# A minibinder at the surface of glutaredoxin

The target was a glutaredoxin from Gammaproteobacteria.

Target sequence: MTRKIFNVDNIHPAIAQQIGGGFEQTIAEVEAAVEQHKIVVVGMAGNPYCKGAKKLLDQAGLSYHYLEYGSYFKQWRKRSALKMWLGWQSLPMVFVDQQFVGGKEDLEALLASGAVKA

Starting binder: SEKLERVYRKFEEIFSEGKVDEELRLATLLSMLEVLQFPGQLPFYKKEVKEVIEEYKDDPEAVRKLEAVKRLVEEALQ

In silico complex, binder last:
Amino acid sequence: MTRKIFNVDNIHPAIAQQIGGGFEQTIAEVEAAVEQHKIVVVGMAGNPYCKGAKKLLDQAGLSYHYLEYGSYFKQWRKRSALKMWLGWQSLPMVFVDQQFVGGKEDLEALLASGAVKA
Amino acid sequence: SEKLERVYRKFEEIFSEGKVDEELRLATLLSMLEVLQFPGQLPFYKKEVKEVIEEYKDDPEAVRKLEAVKRLVEEALQ
């Protein structure tokens, strides 16, 4: 059973413009990158888990595309939109072969199992 | 949760005084909540707080609020 998402048709028009939206370009950027690259890392500046994910891939000799959205105080709306879109609460967001595989720790486990290869 | 409630009340006290820059309040609130959830990020959070304080150096109320929240986070994660 997939996670529940509130039906947008049941949002009263009086507040509809206050509900999400406005981040279609940000989501489209991630979707396009996932279609175009075997490995995509979505992260933020100054985050040690984002740096850790990139380091794991570098040490494994794997190429990846990195998308960066702000820092702790900057562009939090874009990161919030991505979190709500994906249903994942943290950064990095790692995609392999068009599949979301989790964050830094999940990527590490996947690499250790041999499931990710060049 | 009782500890998180106290931290949130103190945050609201800090930002209830004077003129409120809502964008700064939200950025400060959300960054605080993230580091409380992921305490290993505290050193990196503190580095960015210093950078934001420099950005707001001509706004003494914003600086005082940012420094107060930084202390609140440090104490909560002690």
């Amino acid at each position: 059973m997939t996670r529940k998402i509130f039906n947008v048709d049941n949002i009263h028009p009086a507040i509809a413009q206050q509900i999400g939206g406005g981040f279609e370009q940000t989501i489209a950027e991630v979707e396009a990158a996932v279609e175009q690259h075997k490995i995509v890392v979505v992260g933020m500046a100054g985050n040690p888990y984002c740096k850790g994910a990139k380091k794991l891939l570098d040490q494994a000799g794997l190429s990846y595309h990195y998308l960066e959205y702000g820092s702790y105080f900057k562009q939090w709306r874009k990161r919030s939109a991505l979190k709500m879109w994906l249903g994942w609460q943290s950064l990095p967001m790692v995609f392999v072969d068009q599949q979301f595989v989790g964050g830094k720790e999940d990527l590490e486990a996947l690499l250790a199992s041999g499931a990710v290869k060049a | 949760s009782e500890k998180l409630e106290r931290v949130y009340r103190k945050f609201e006290e800090i930002f209830s005084e004077g003129k409120v820059d809502e964008e700064l309040r939200l950025a400060t609130l959300l960054s605080m909540l993230e580091v409380l959830q992921f305490p290993g990020q505290l050193p990196f959070y503190k580095k960015e707080v210093k950078e934001v304080i420099e950005e707001y150096k001509d706004d003494p109320e914003a600086v005082r609020k940012l420094e107060a929240v930084k202390r609140l986070v440090e104490e909560a994660l002690q």

Every structure and every effect on binding described here was predicted by computation rather than measured.

## Helices 2 and 3 beside target Tyr72 and Phe73

The first variant combined E34Q and V52G. Binder Glu34, in helix 2, had grazed target Met44, Asn47, Tyr72 and Lys83, while Val52, in helix 3, had rested against target Phe73. The binder with both edits was predicted to be a far weaker hit than the incumbent, the best design so far and here the starting one. No reliable bound structure emerged. Glycine removes a nonpolar contact and tends to destabilize helices, but the lost charge at position 34 may also have mattered.

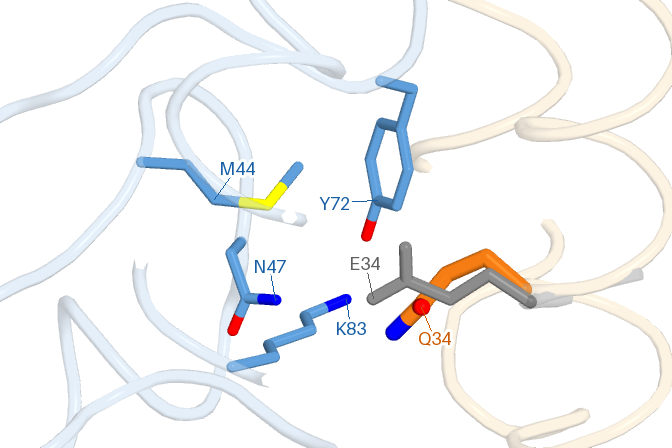
E34Q laid onto the earlier pose near target Met44, Asn47, Tyr72 and Lys83, with the old side chain gray, the new one orange and target residues blue. Dashes in these pictures mark polar contacts in a single prediction; the text follows the consensus of the predictions, so the two can differ.

Q41R replaced a glutamine in binder helix 3 that had touched target Pro48, Tyr49 and Tyr72 and hydrogen-bonded to the last of these. It seemed from the prediction that the edit left affinity lower. The variant could not be placed with confidence, and arginine may have been too long for the space beside these rings.

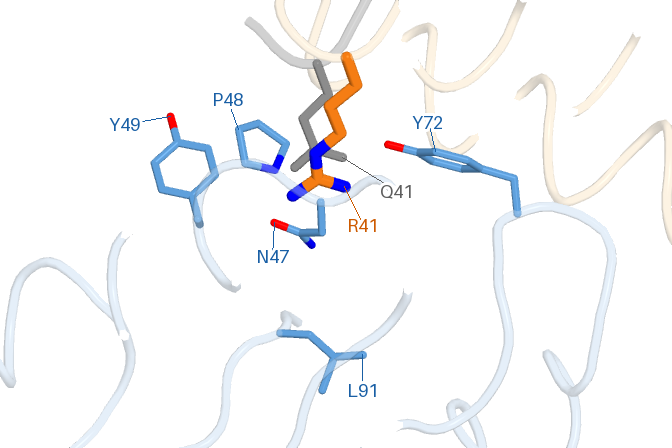
Q41R with target Asn47, Pro48, Tyr49, Tyr72 and Leu91.

Y45R and E48D came together in helix 3. Binder Tyr45 had leaned on target Phe73. Glu48 had lain along target Ser71, Tyr72 and Phe73, hydrogen-bonding to the serine and to the backbone of both aromatic residues. The pair appeared highly detrimental to predicted binding, and the binding mode became uncertain. Arginine brought charge to a nonpolar contact and aspartate shortened the reach toward the backbone, so either could have been responsible.

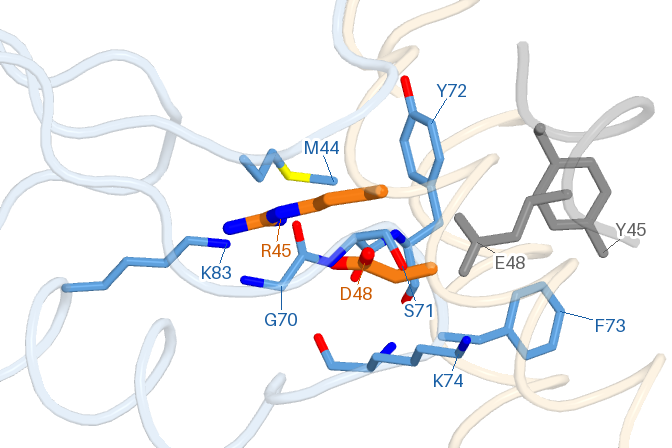
E48D and Y45R laid onto the earlier pose near target Ser71, Tyr72, Phe73 and Lys74.

Another variant joined L30I to Y45H. Binder Leu30, in helix 2, had met target Trp76, and Tyr45 had met Phe73. Engineered into the incumbent, the edits greatly loosened modelled binding, leaving no dependable structure of the complex. Histidine is smaller and more polar than tyrosine, and isoleucine branches closer to the backbone than leucine. Both could have disturbed the fit against the target's rings, but neither was tested alone.

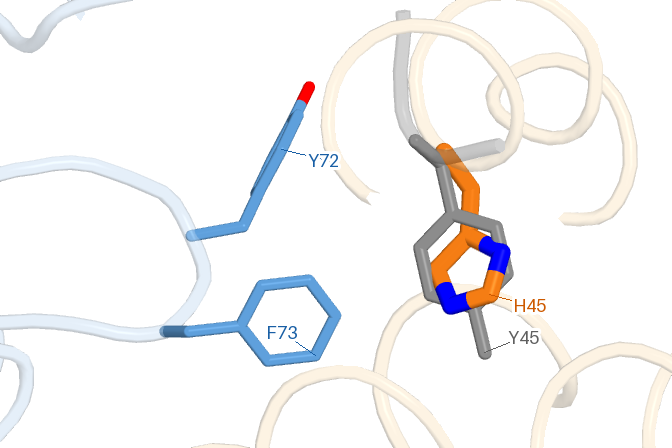
Y45H with target Tyr72 and Phe73.

## Helix 4 against target Phe73

L66E changed the leucine through which binder helix 4 had reached target Phe73. In terms of predicted binding, it was a large step backward from the incumbent. No convincing arrangement was found. A carboxylate is costly to remove from water, and a phenyl ring would have offered little in return.

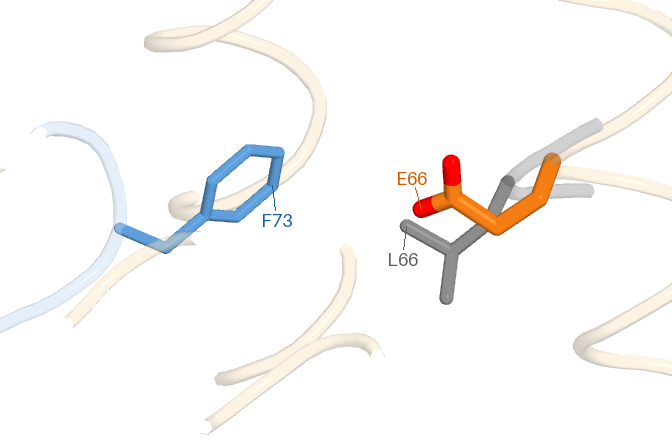
L66E laid onto the earlier pose beside target Phe73.

L66Q put a neutral amide at the same Phe73 contact. For this variant, computed affinity declined steeply, again without a trustworthy placement. Charge alone therefore could not explain the glutamate result. Leucine's nonpolar shape was probably needed, whether for meeting the target or for holding the binder's helices together.

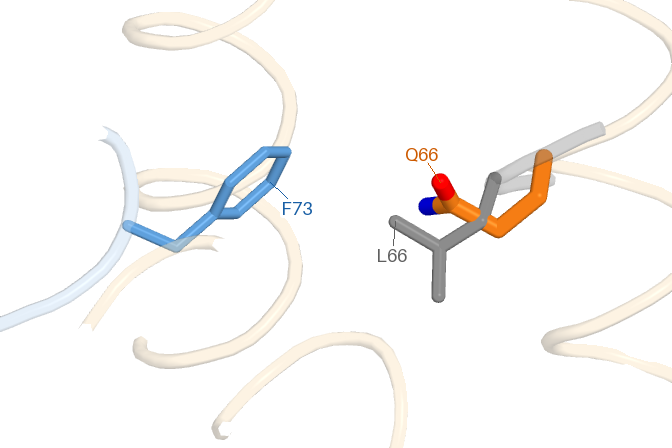
L66Q laid onto the earlier pose beside target Phe73.

## The binder's loop and the start of helix 3

F38Q altered the loop between binder helices 2 and 3, where Phe38 had touched target Ser90. The binder with F38Q was predicted to be a far stronger hit, and it became the incumbent. Gln38 kept the Ser90 contact, reached target Tyr49 and hydrogen-bonded to the backbone of target Leu91. Elsewhere, binder Glu34 gained a salt bridge to target Arg79, while binder Glu55 lost its bridge to target Lys74. A slimmer side chain able to pair with exposed backbone probably suited this partly polar site better than a bulky ring.

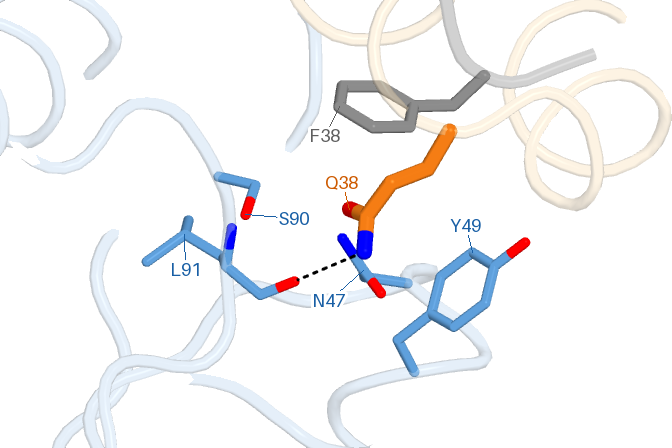
F38Q with target Asn47, Tyr49, Ser90 and Leu91.

Q41G removed a side chain that, in the new incumbent, had hydrogen-bonded to target Asn47 and Tyr72 and lain against Pro48 and Tyr49. The edit seemed to leave predicted affinity higher, and it was carried forward. Gly41 only brushed target Gly46, Pro48 and Tyr72, but its neighbors rearranged. Binder Val35 met Tyr72, Gln38 took up a hydrogen bond to Asn47, and Phe44 shifted from Pro48 to Ala45. Contacts from binder Glu34 to Met44 and from Gln38 to Ser90 lapsed. Taken with Q41R, this suggested that room at position 41 was worth more than glutamine's hydrogen bonds.

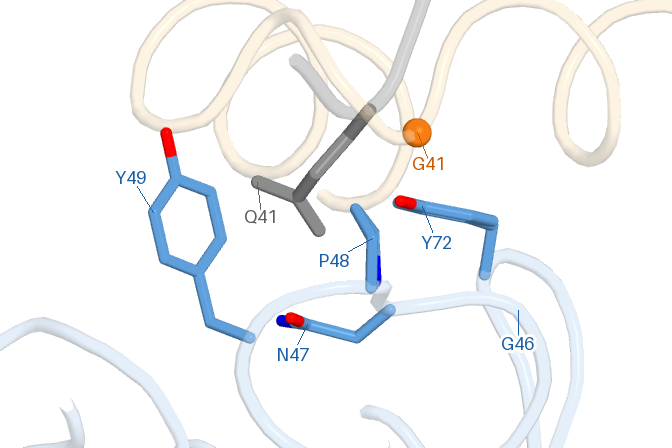
Q41G with target Gly46, Asn47, Pro48, Tyr49 and Tyr72.

## Helix 2 beside target Trp76 and Arg77

A27F was paired with G40V. Binder Ala27, in helix 2, had sat against target Trp76, and Gly40, in helix 3, had scarcely reached Pro48. Together the edits appeared strongly detrimental to computed binding. Phe27 made only glancing contact with target Phe73 and Trp76, while Val40 settled against Pro48 and Tyr49. The Met44 and Ser90 contacts returned, but binder Glu23 lost its salt bridge to target Arg77 and Leu66 left Phe73. Added bulk at either position may have shifted the binder on the target.

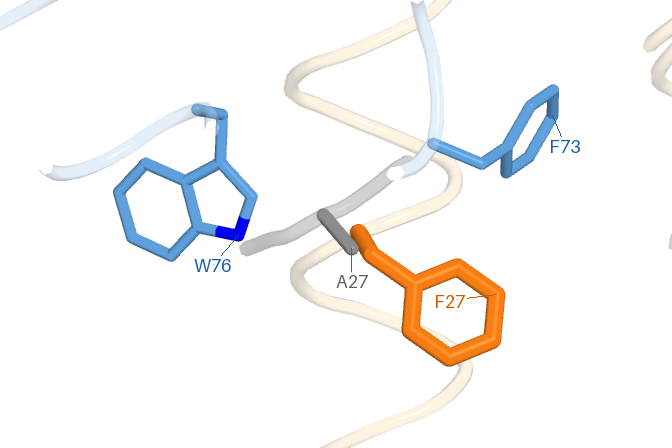
A27F with target Phe73 and Trp76.

E23D shortened the acidic side chain in binder helix 2 that had paired with target Arg77. Introduced into the incumbent, it roughly preserved predicted binding and was not adopted. Asp23 formed the same salt bridge, so the exact length seemed to matter little, perhaps because arginine is flexible enough to adjust.

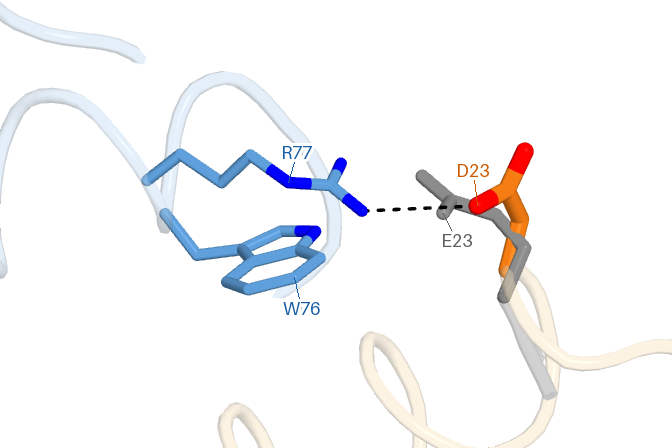
E23D with target Trp76 and Arg77.

## Binder positions 38 and 48

Q38M replaced the loop glutamine, which had touched target Tyr49 and hydrogen-bonded to Asn47 and the Leu91 backbone. In terms of modelled binding, this was a step backward from the incumbent. Met38 lay against target Asn47, Tyr49 and Tyr72 without those hydrogen bonds. As with the original phenylalanine, a sizeable nonpolar group may have occupied this site without satisfying its polar atoms.

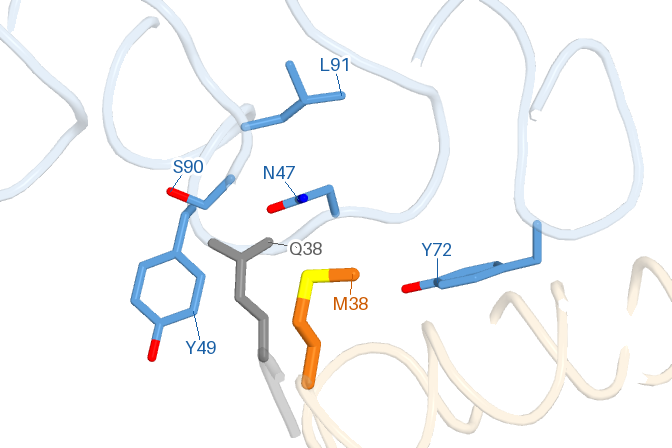
Q38M with target Asn47, Tyr49, Tyr72, Ser90 and Leu91.

E48F exchanged the helix 3 glutamate that had hydrogen-bonded along target Ser71, Tyr72 and Phe73. For this variant, predicted affinity declined. Phe48 touched Ser71 and Tyr72 but made no hydrogen bonds. Binder Thr28 came against Phe73, and binder Ser31 hydrogen-bonded to that residue's backbone. The rigid ring presumably fitted too poorly to repay the loss of glutamate's interactions.

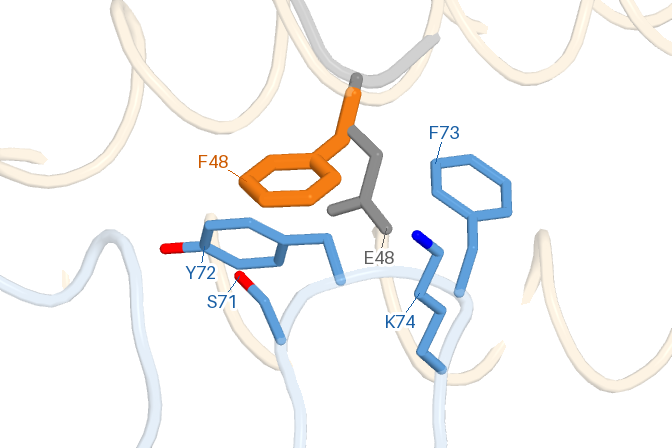
E48F with target Ser71, Tyr72, Phe73 and Lys74.

Q38A and E48M then changed both positions at once, affecting Gln38's hydrogen bonds to target Asn47 and Leu91 and Glu48's to the stretch from Ser71 to Phe73. The binder with this pair was predicted to be a stronger hit, and it became the incumbent. Ala38 nestled against target Pro48 and Tyr49, and Met48 lay along Tyr72 and Lys74. Binder Glu34 regained target Met44. The Thr28 and Ser31 contacts with Phe73 also formed, but they had accompanied E48F too and could not alone explain the gain.

Alanine may have avoided crowding the loop site, and flexible methionine may have followed the surface better than phenylalanine. Neither edit was isolated, so the credit belonged to the pair. Evidently, the hydrogen bonds of both old side chains were dispensable in this combination.

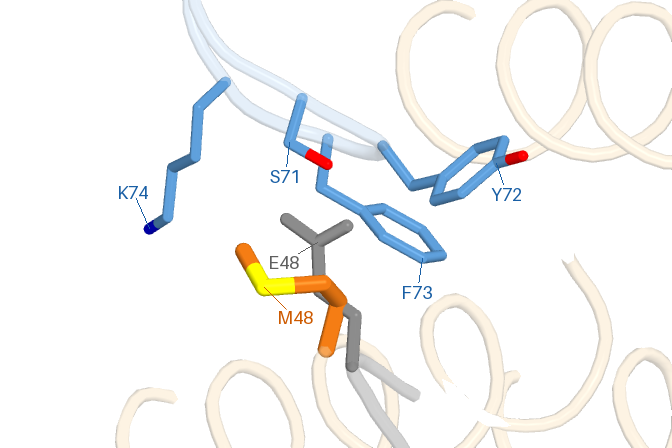
E48M with target Ser71, Tyr72, Phe73 and Lys74.

## Around target Phe73, Trp76 and Arg77

L26S and A27I changed neighbors in binder helix 2 that had both rested on target Trp76. The pair seemed to leave predicted affinity much lower. Ser26 still touched Trp76, and Ile27 reached both Trp76 and Phe73. Binder Glu51 gained a salt bridge to target Lys74, while Thr28 lost Phe73. Serine offered less nonpolar surface and isoleucine took more room, either of which could have spoiled the fit.

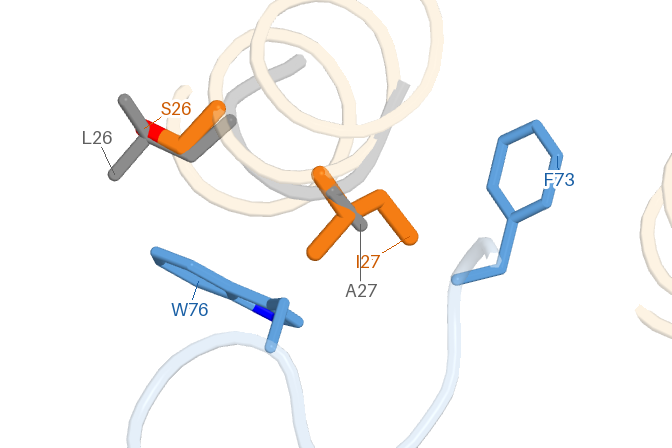
A27I and L26S with target Phe73 and Trp76.

V35A accompanied L66I. Binder Val35 had contacted target Tyr72, and Leu66 had contacted Phe73. These edits appeared severely detrimental to modelled binding, and the complex could not be reliably predicted. Alanine may have left a gap beside Tyr72, or position 66 may have required leucine's shape as well as its hydrophobicity.

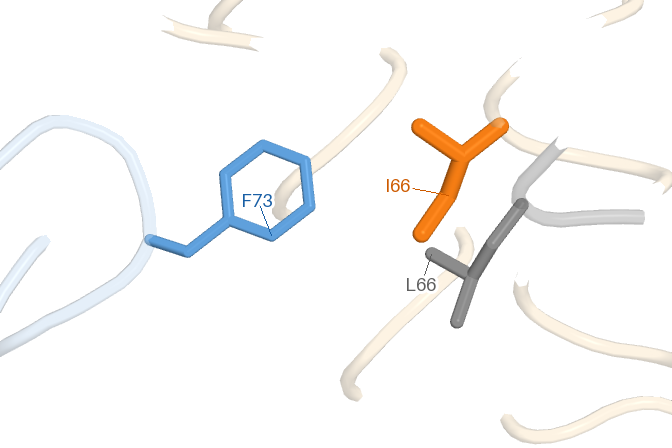
L66I beside target Phe73.

E23K reversed the charge of the binder residue that had formed a salt bridge with target Arg77. Engineered into the incumbent, it left computed binding about the same and was not retained. Lys23 lay against Arg77 despite their like charges. Together with E23D, this implied that the bridge contributed little, perhaps because water screened the charges.

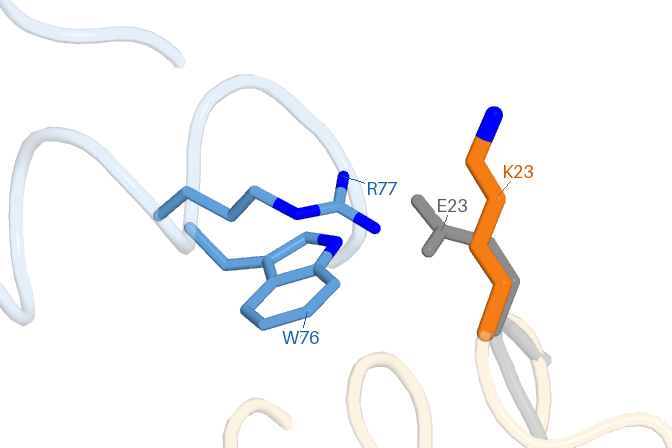
E23K with target Trp76 and Arg77.

A27L enlarged the binder's alanine beside target Trp76, with no accompanying edit. In terms of predicted binding, it was a major step backward from the incumbent. Leu27 touched both Phe73 and Trp76, but binder Thr28 lost Phe73 and binder Gln37 lost its hydrogen bond to the backbone of target Gln89. Extra bulk probably wedged helix 2 out of position, which would also fit the variants containing A27F and A27I.

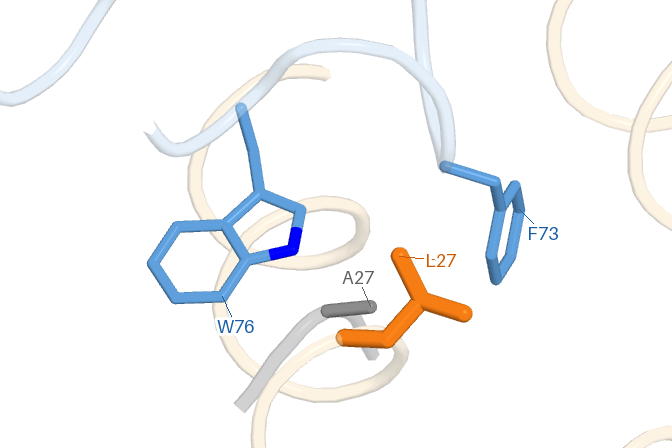
A27L with target Phe73 and Trp76.

## The interface as a whole

The best design carried F38A, Q41G and E48M, having reached Ala38 by way of glutamine. It was predicted to bind far better than the starting binder, with a confidently modelled interface.

Final binder: SEKLERVYRKFEEIFSEGKVDEELRLATLLSMLEVLQAPGGLPFYKKMVKEVIEEYKDDPEAVRKLEAVKRLVEEALQ

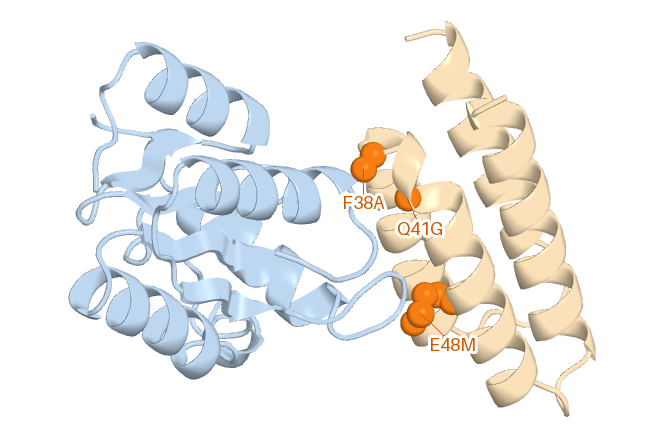
The whole final complex, with the target pale blue, the binder pale orange and the side chains that differ from the start as orange spheres.

The predictions favored close, largely nonpolar contact with the target's aromatic residues. Target Phe73 was surrounded by binder Thr28, Ser31, Tyr45, Val49, Val52 and Leu66. Target Trp76 met Leu26, Ala27 and Leu30, while target Tyr72 drew in Val35, Phe44 and Met48, among others. The clearest preferences came from single edits: leucine over polar residues at 66, and alanine over leucine at 27. The case for keeping binder positions 26, 30, 35, 45 and 52 rested only on paired edits.

Near target Pro48 and Tyr49, the predictions favored leaving room, with glycine at binder position 41 and either glutamine at 38 or alanine there combined with methionine at 48. Binder Glu34 formed salt bridges with target Arg79 and Lys83, though their worth was never isolated, and position 23 tolerated either charge. The substitutions to avoid, by these predictions, were bulky residues at 27, arginine at 41, large nonpolar residues at 38, phenylalanine at 48 and polar groups at 66.